# Replacements in a nanobody designed against a MazG domain

The target is the NTP pyrophosphohydrolase MazG putative catalytic core domain-containing protein from the TACK group.

Target sequence: MTKVAVEAAEIYKELRNLVSEARKCGMEDSGSYRKLVNVLNELASALHAMLYIDKKLDPEVEEKVKEALNPPT

Starting nanobody, numbered sequentially rather than by an antibody scheme: QVQLQESGGGLVQAGGSLRLSCTTSGFTYRVYTISWFRQAPGEEREFVGEIKTYGGRTRYADSVKGRFTISRDNAKNTFYLQMNSLKTEDTAVYYCARGPIVLETDDESWYDPWGQGTQVTVSS

Predicted structure:
């Protein structure tokens, strides 16, 4: 479970970067872009569930997931 | 069933303050953005500000920055829009709406559901 959560958090960060790049390239009006944003939002909800519903993460893994969901500015 | 309901609108004098509430249901185990929009008669809906339900980060339209503040109650089912230093141009119907947590946008097509709205009238 711990390695799944770390990998899911990394995938989330990468997808977030890709969505940001797609917007910069003017893709934000496409149906595929909208689908990608929705997928990313569901992944955010899954990470949140790992933290607060499942509650089976080691503290250092928990912190990695929290940072992915709320990156520093 | 996900639902939003605004309350707290009314008549207030320019320079005054008013606090609006947005009560949510059906959101307990999901993350999203709660945003406030407003619409004056004959105008398009205008983004006012947002709060992310995880992390609590806020963002505001330039026209209200420094005067309006969005917050959330301890029970996490009610969001507030504190409006200070009100101006006559703040007169509008105010709506709250749910949006995706991963996108900062003032494009209303990303938001669903919407509340029914609450009227704010600022008199001079």
């Amino acid at each position: 479970m711990t390695k799944v959560a770390v990998e899911a958090a990394e995938i989330y960060k990468e997808l977030r970067n890709l969505v940001s790049e797609a917007r910069k390239c003017g893709m934000e009006d496409s149906g595929s872009y909208r689908k990608l944003v929705n997928v990313l939002n569901e992944l955010a909800s899954a990470l949140h569930a790992m933290l607060y519903i499942d509650k089976k993460l080691d503290p250092e893994v928990e912190e990695k997931v929290k940072e992915a969901l709320n990156p520093p500015t | 069933q996900v639902q939003l309901q605004e309350s707290g609108g009314g008549l207030v004098q320019a320079g005054g303050s008013l606090r609006l509430s947005c009560t949510t249901s059906g959101f307990t185990y999901r993350v999203y953005t709660i945003s406030w929009f407003r619409q004056a008669p004959g105008e398009e809906r205008e983004f006012v500000g947002e709060i992310k339900t995880y992390g609590g980060r806020t963002r505001y339209a330039d026209s209200v920055k420094g005067r309006f503040t969005i917050s959330r109650d301890n029970a996490k089912n009610t969001f507030y829009l504190q409006m200070n230093s009100l101006k006559t141009e703040d007169t509008a119907v105010y709506y709250c709406a749910r949006g995706p947590i991963v996108l900062e946008t003032d494009d209303e097509s990303w938001y669903d559901p919407w509340g029914q709205g609450t009227q704010v009238t600022v008199s001079s």

All structures here are computed rather than measured, so read every effect on binding as a prediction too.

## Trial 1: S109N + W110E

In the binder's CDR3, Ser109 hydrogen bonds to target Arg34, and Trp110 rests against target Tyr33, Arg34 and Val37. The pair of replacements is predicted to be deleterious, so the starting design remains the running best. No reliable complex emerges. Glutamate is probably a poor substitute for a broad aromatic ring here, though Asn109 may contribute.

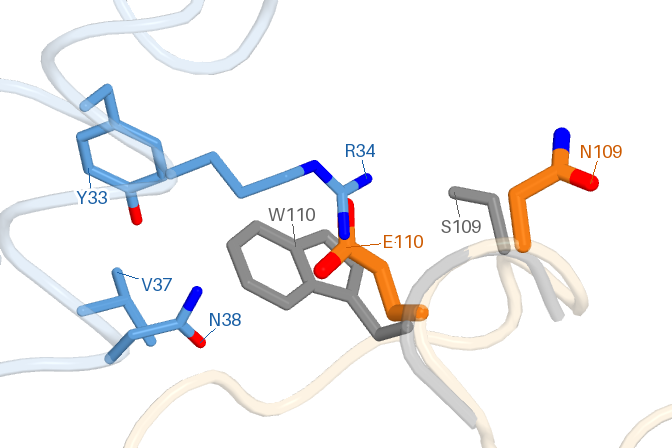
S109N + W110E laid onto the earlier pose, with old side chains gray, new ones orange, and target Tyr33, Arg34, Val37 and Asn38 blue. Here and below, any dashes link polar atoms that lie close in one sampled model; the description keeps to bonds found in a majority of the models.

## Trial 2: L103F

Binder Leu103, in CDR3, only grazes target Arg23, Tyr33 and Val37. Phenylalanine underperforms in silico, and the model cannot place the binder with confidence. Such light contacts explain little, but a larger, stiffer ring may not fit the space.

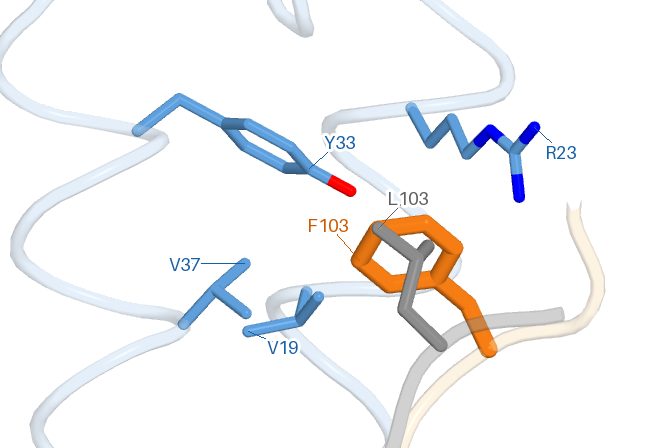
L103F with target Val19, Arg23, Tyr33 and Val37.

## Trial 3: I101W + E104R

In CDR3, Ile101 hydrogen bonds through its backbone to target Asn41, while Glu104 brushes target Arg23. This variant is expected to be a stronger binder and becomes the running best.

Trp101 keeps the backbone bond and adds packing against target Ala44 and Leu69, and binder Val102 gains its own backbone bond to target Asn41. Arg104 makes no lasting contact. The indole plausibly helps by spanning two nonpolar side chains, but the charge reversal at 104 could also matter.

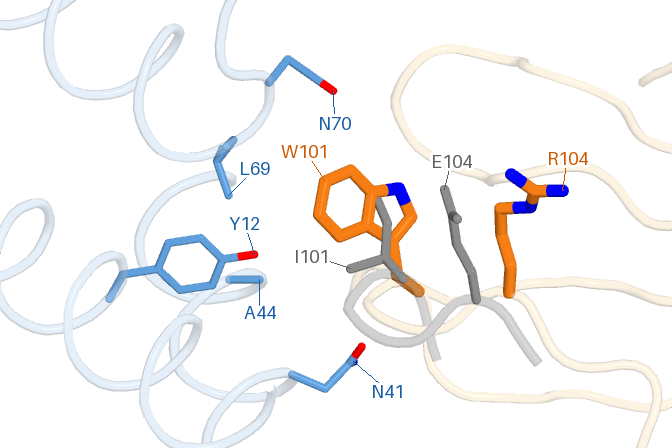
I101W + E104R with target Tyr12, Asn41, Ala44, Leu69 and Asn70.

## Trial 4: R30K + V102L

Arg30 in CDR1 forms a salt bridge with target Glu42 and leans on target Ser45. Binder Val102 sits against target Leu40 and Asn41, with its backbone bonded to the latter. By the model, the variant is much less likely to bind, and its placement is uncertain. Leucine's longer reach might disturb the backbone bond, though the lysine's effect cannot be separated out.

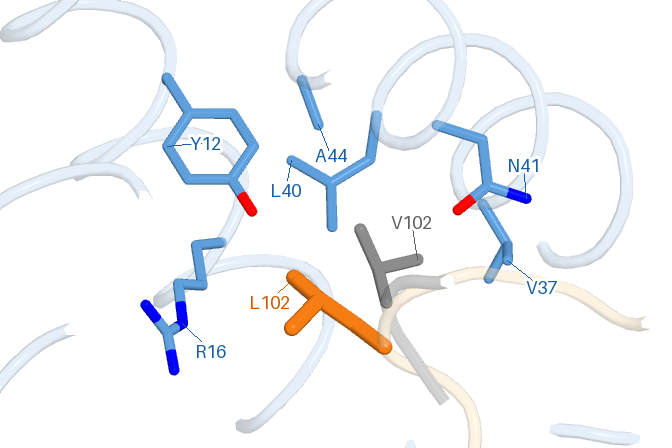
V102L with target Tyr12, Arg16, Val37, Leu40, Asn41 and Ala44.

## Trial 5: Y54G + W101R

Tyr54 in CDR2 lies against target His48, Tyr52 and Leu69 and hydrogen bonds to that tyrosine. Binder Trp101 covers target Ala44 and Leu69, with a backbone bond to target Asn41. Replacing both is predicted to be strongly deleterious. No convincing binding mode remains, probably because both rings around target Leu69 are gone and a charge is aimed at a nonpolar patch.

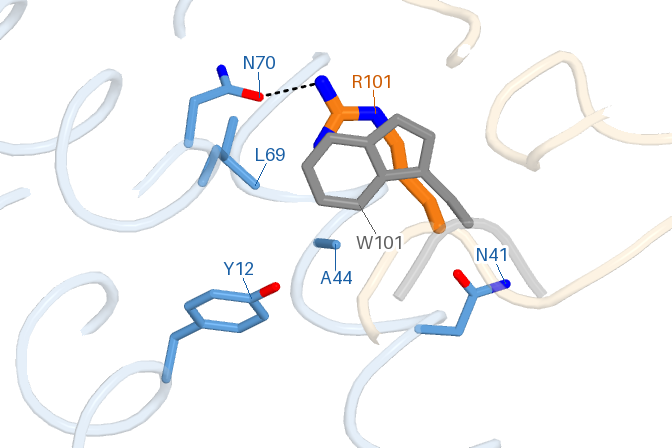
W101R with target Tyr12, Asn41, Ala44, Leu69 and Asn70.

## Trial 6: S109Q + W110N

In the running best, Ser109 bonds to target Arg34 through both backbone and side chain, and Trp110 covers target Tyr33, Arg34 and Val37. The variant underperforms badly in silico and yields no dependable pose. As in trial 1, a larger residue at 109 accompanies a smaller, polar one at 110, and either could unseat this part of CDR3.

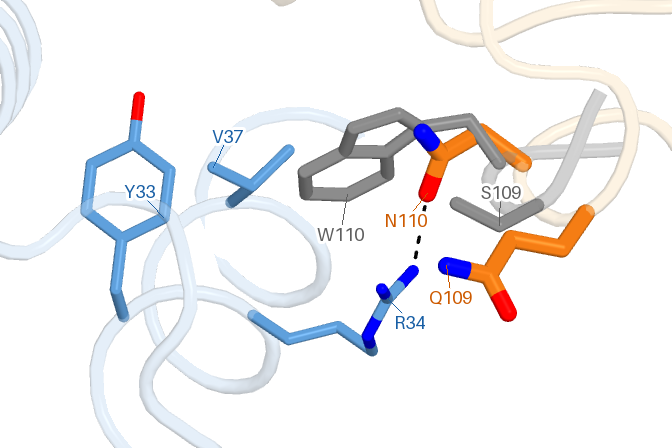
S109Q + W110N with target Tyr33, Arg34 and Val37.

## Trial 7: S109W

Here binder Ser109, with its hydrogen bonds to target Arg34, changes alone. The result is expected to be a much weaker binder, and the model settles on no trustworthy complex. Since binder Trp110 is retained, position 109 matters in its own right, perhaps because only a small residue can approach the arginine closely.

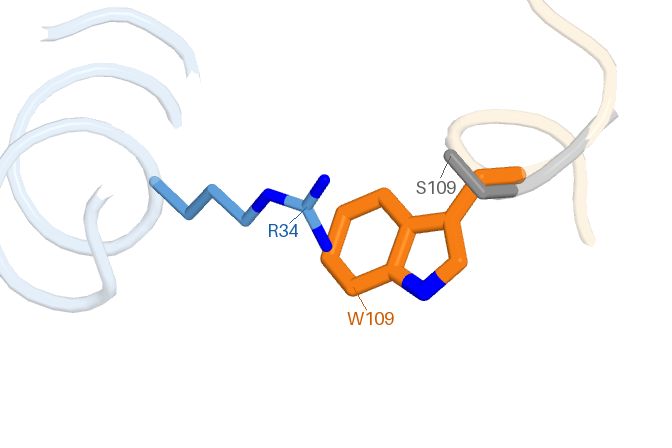
S109W with target Arg34.

## Trial 8: Y29W + W101L

Tyr29 in CDR1 contacts target Ile53, while binder Trp101 spans target Ala44 and Leu69 and bonds to target Asn41. The combination is predicted to be deleterious.

Trp29 lies against target Ser45 instead, and Leu101 keeps only the backbone bond. Binder Pro100 gains contact with target Asn41, but binder Tyr54 loses its hydrogen bond to target Tyr52. Leucine, like the original isoleucine, seems too small to fill the indole's place, although the shift at 29 may also cost something.

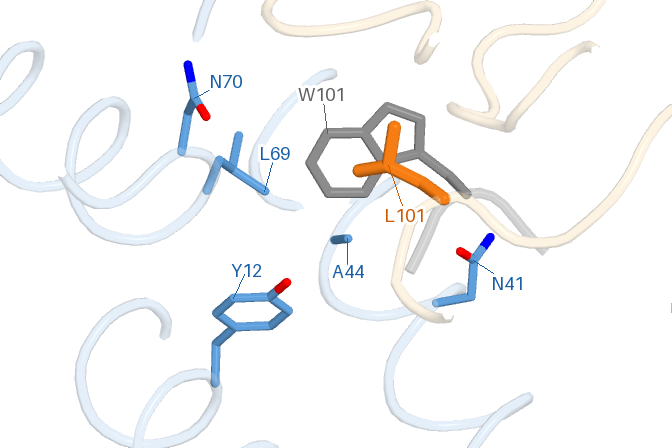
W101L with target Tyr12, Asn41, Ala44, Leu69 and Asn70.

## Trial 9: L103F

This replacement now comes alongside binder Trp101 and Arg104, in a design where Leu103 lightly contacts target Tyr33 and Val37. It underperforms by a wide margin in silico, again without a credible pose. Losses in both backgrounds suggest that a lightly engaged position need not have room for a ring.

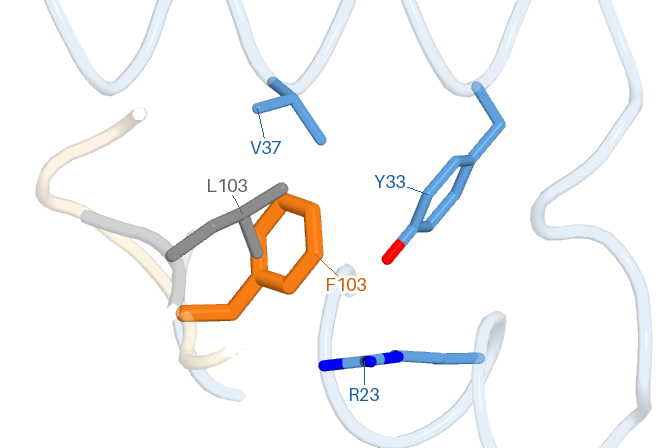
L103F with target Arg23, Tyr33 and Val37.

## Trial 10: Y54F + W101P

Binder Tyr54 touches target His48, Tyr52 and Leu69 and hydrogen bonds to Tyr52. Binder Trp101 touches target Ala44 and Leu69 and bonds through its backbone to target Asn41. The model rates the variant far less likely to bind and gives it no clear placement. Phenylalanine lacks the hydroxyl, while proline removes both the indole and the backbone NH, so hydrogen bonding could suffer at both sites.

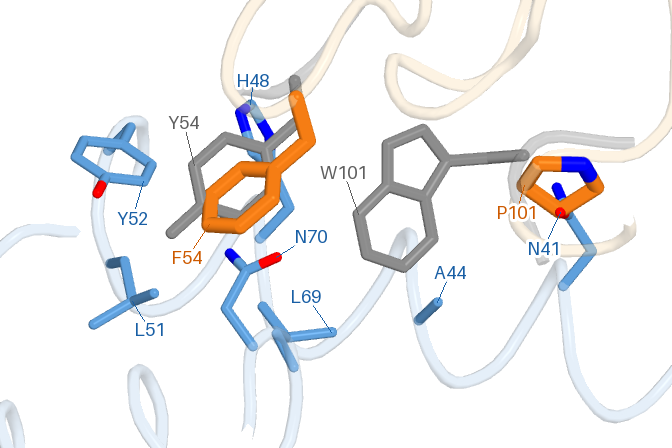
Y54F + W101P laid onto the earlier pose, with target Asn41, Ala44, His48, Leu51, Tyr52, Leu69 and Asn70.

## Trial 11: P100L + V102S

In CDR3, Pro100 rests on target Val37, and Val102 meets target Leu40 and Asn41, with a backbone bond to the latter. This pair is predicted to be highly deleterious, leaving no well-defined complex. A small polar serine may give up valine's nonpolar packing, though this trial alone cannot divide the loss between the replacements.

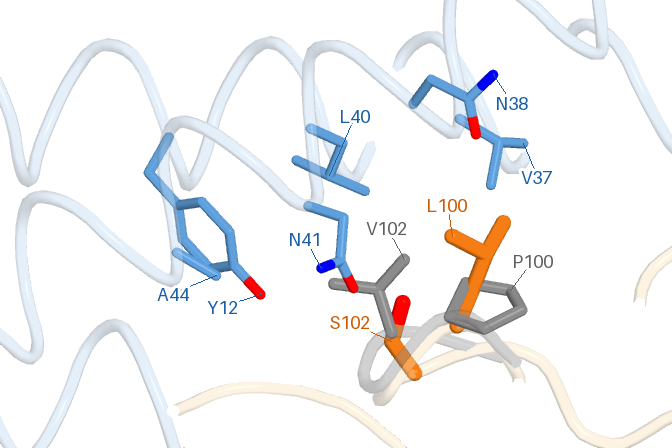
P100L + V102S laid onto the earlier pose, with target Tyr12, Val37, Asn38, Leu40, Asn41 and Ala44.

## Trial 12: V31I + P100L

Val31 in CDR1 contacts target Ala44 and His48, and its backbone bonds to target Asn41 and Ser45. Binder Pro100 sits on target Val37. The variant outperforms the running best in silico, and both replacements carry forward.

Ile31 fits against target Ala44, Ser45 and His48, although its backbone bonds are absent from this model. Leu100 contacts target Asn41. Somewhat larger aliphatic side chains may cover the helix better, but neither earns the credit alone. That Leu100 is tolerated here points toward Ser102 as the problem in trial 11.

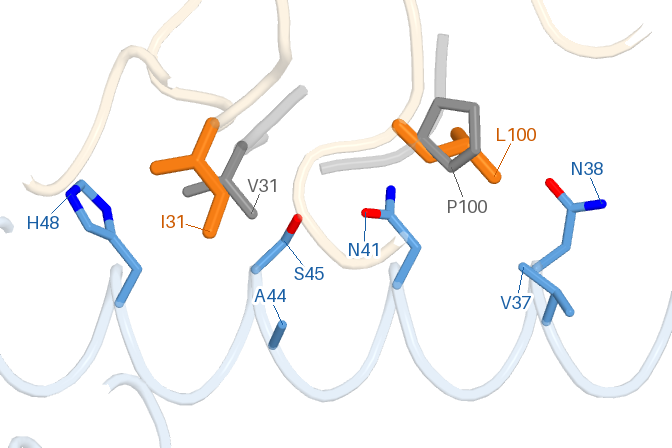
V31I + P100L with target Val37, Asn38, Asn41, Ala44, Ser45 and His48.

## Trial 13: R30G + Y54F

Binder Arg30 pairs with target Glu42. Binder Tyr54 lies against target His48, Tyr52 and Leu69, hydrogen bonding to Tyr52. With both replaced, a far weaker binder is expected. Gly30 has no stable contact, and Phe54 retains only the packing against target His48 and Tyr52. A salt bridge and a hydrogen bond disappear together, so this comparison cannot say which matters.

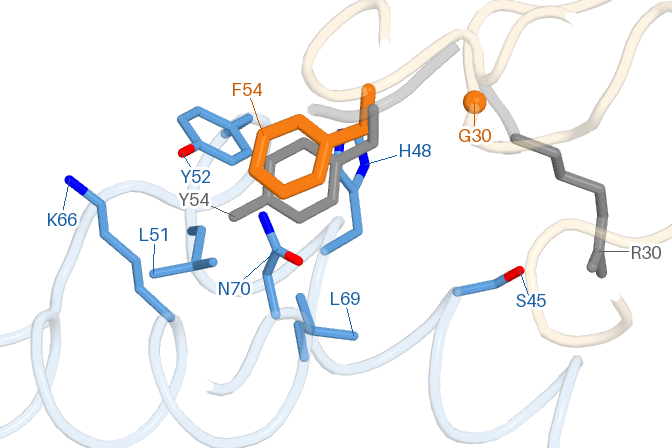
R30G + Y54F with target Ser45, His48, Leu51, Tyr52, Lys66, Leu69 and Asn70.

## Trial 14: Y29F + Y54F

Two binder tyrosines lose their hydroxyls: Tyr29, which touches target Ile53, and Tyr54, which bonds to target Tyr52. The variant falls far short of the running best in silico. Phe29 still touches target Ile53, and Phe54 still meets target His48, Tyr52 and Leu69. With the packing preserved, the missing hydrogen bond at 54 is the likeliest cause.

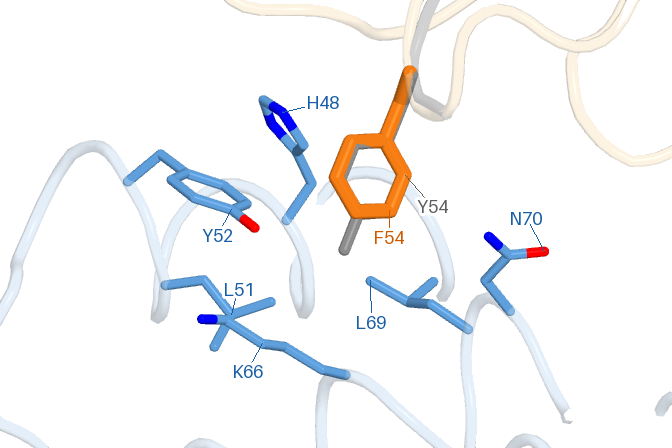
Y54F with target His48, Leu51, Tyr52, Lys66, Leu69 and Asn70.

## Trial 15: Y54F

Now binder Tyr54, the hydrogen bond partner of target Tyr52, is the only residue changed. This alone is predicted to be strongly deleterious.

The ring keeps its neighbors, and binder Arg57 gains hydrogen bonds to target Asn70 and the backbone of target Pro71, without making up the loss. The hydroxyl therefore appears important, probably through its bond to target Tyr52. Its absence could account for trials 13 and 14 as well.

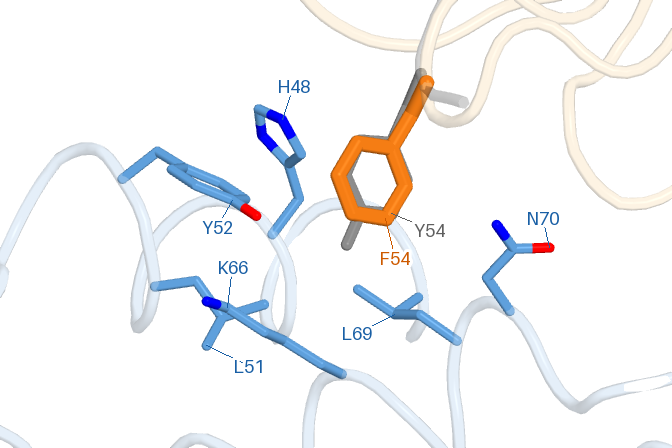
Y54F alone, with target His48, Leu51, Tyr52, Lys66, Leu69 and Asn70.

## Trial 16: T33A

Thr33 in the binder's CDR1 has no persistent contact with the target. By the model, the alanine variant is less likely to bind. Ala33 makes no steady contact either, but nearby residues trade partners: binder Tyr29 touches and hydrogen bonds to target Glu42, while binder Arg30 loses its salt bridge and meets target Ile53. The effect looks indirect, with threonine perhaps supporting the loop's shape.

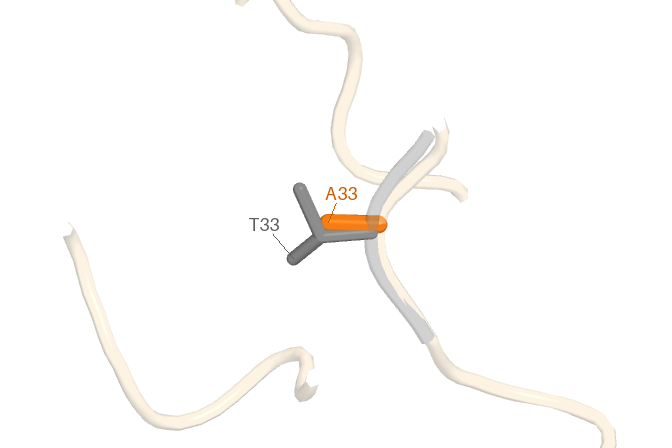
T33A, with no target residue near enough to draw.

## Trial 17: Y29F

Binder Tyr29, resting on target Ile53, loses its hydroxyl. The replacement is predicted to be neutral and is not carried forward. Phe29 keeps that contact, binder Arg30 adds packing against target Glu42 and Ser45, and binder Ile31 gains a backbone bond to target Asn41. In this background the ring seems sufficient at 29, in contrast to 54.

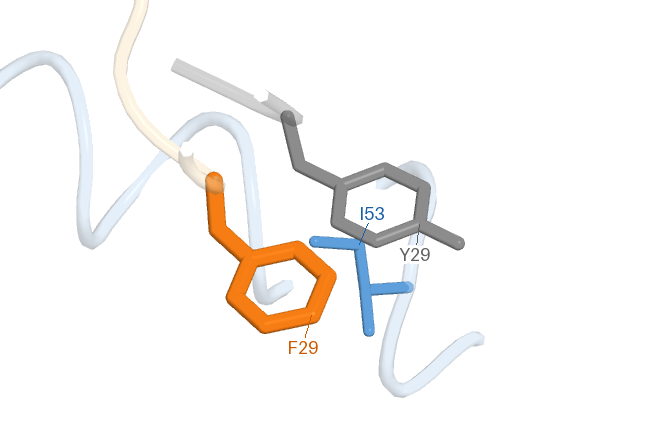
Y29F with target Ile53.

## Trial 18: R30G

Binder Arg30 gives up the side chain that forms a salt bridge with target Glu42. The replacement is predicted to be beneficial, and the variant becomes the running best.

Gly30 merely skims target Ser45, but binder Tyr29 now hydrogen bonds to target His48 and the backbone of target Ala49, and also nestles against that alanine. Glycine's flexibility may let its neighbor settle into a better position. This also supports Y54F as the cause of the loss in trial 13.

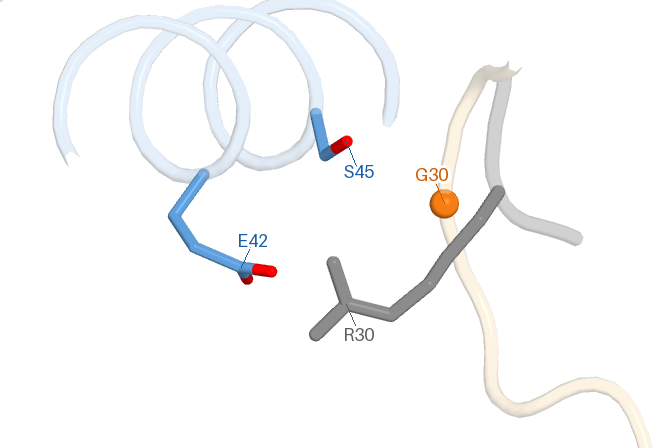
R30G with target Glu42 and Ser45.

## The design with R30G + V31I + P100L + I101W + E104R

The overall best combines the replacements from trials 3, 12 and 18. It is expected to be a much stronger binder than the starting design, and its interface is modeled with confidence.

Final sequence: QVQLQESGGGLVQAGGSLRLSCTTSGFTYGIYTISWFRQAPGEEREFVGEIKTYGGRTRYADSVKGRFTISRDNAKNTFYLQMNSLKTEDTAVYYCARGLWVLRTDDESWYDPWGQGTQVTVSS

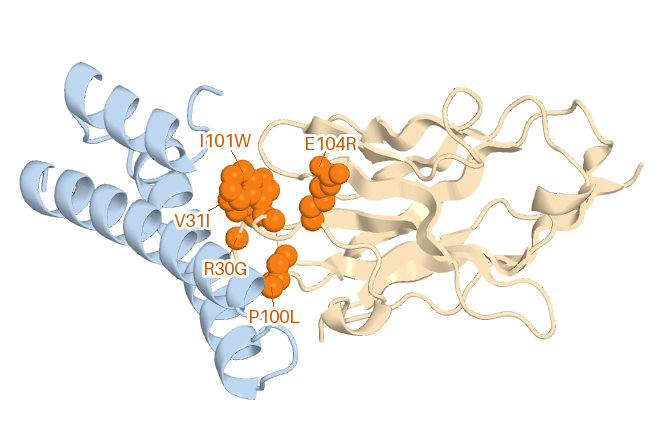
The whole final complex, with the target pale blue, the binder pale orange and side chains that differ from the start as orange spheres.

## What this target wants from a binder

The predictions favor nonpolar coverage of a mostly helical surface, held in register by hydrogen bonds. Target Asn41 is central, bonding to the backbones of binder residues 31, 101 and 102. Around it, the favored binder has tryptophan at 101 reaching target Ala44 and Leu69, valine at 102, and aliphatic isoleucine and leucine at 31 and 100. These preferences all come from paired replacements, so their individual weights are uncertain.

Elsewhere the models favor tyrosine at binder position 54, with its hydroxyl available to target Tyr52, and a small serine at 109 beside an aromatic Trp110 over target Tyr33, Arg34 and Val37. In CDR1, glycine at 30 next to Tyr29 is preferred to the salt-bridging arginine.

The clearest things to avoid, by prediction, are removing the hydroxyl at 54, placing a bulky ring at 103 or 109, and trimming binder Thr33 to alanine. Variants that replace Trp101, Val102 or Trp110 also consistently underperform in silico, though always in company with another replacement.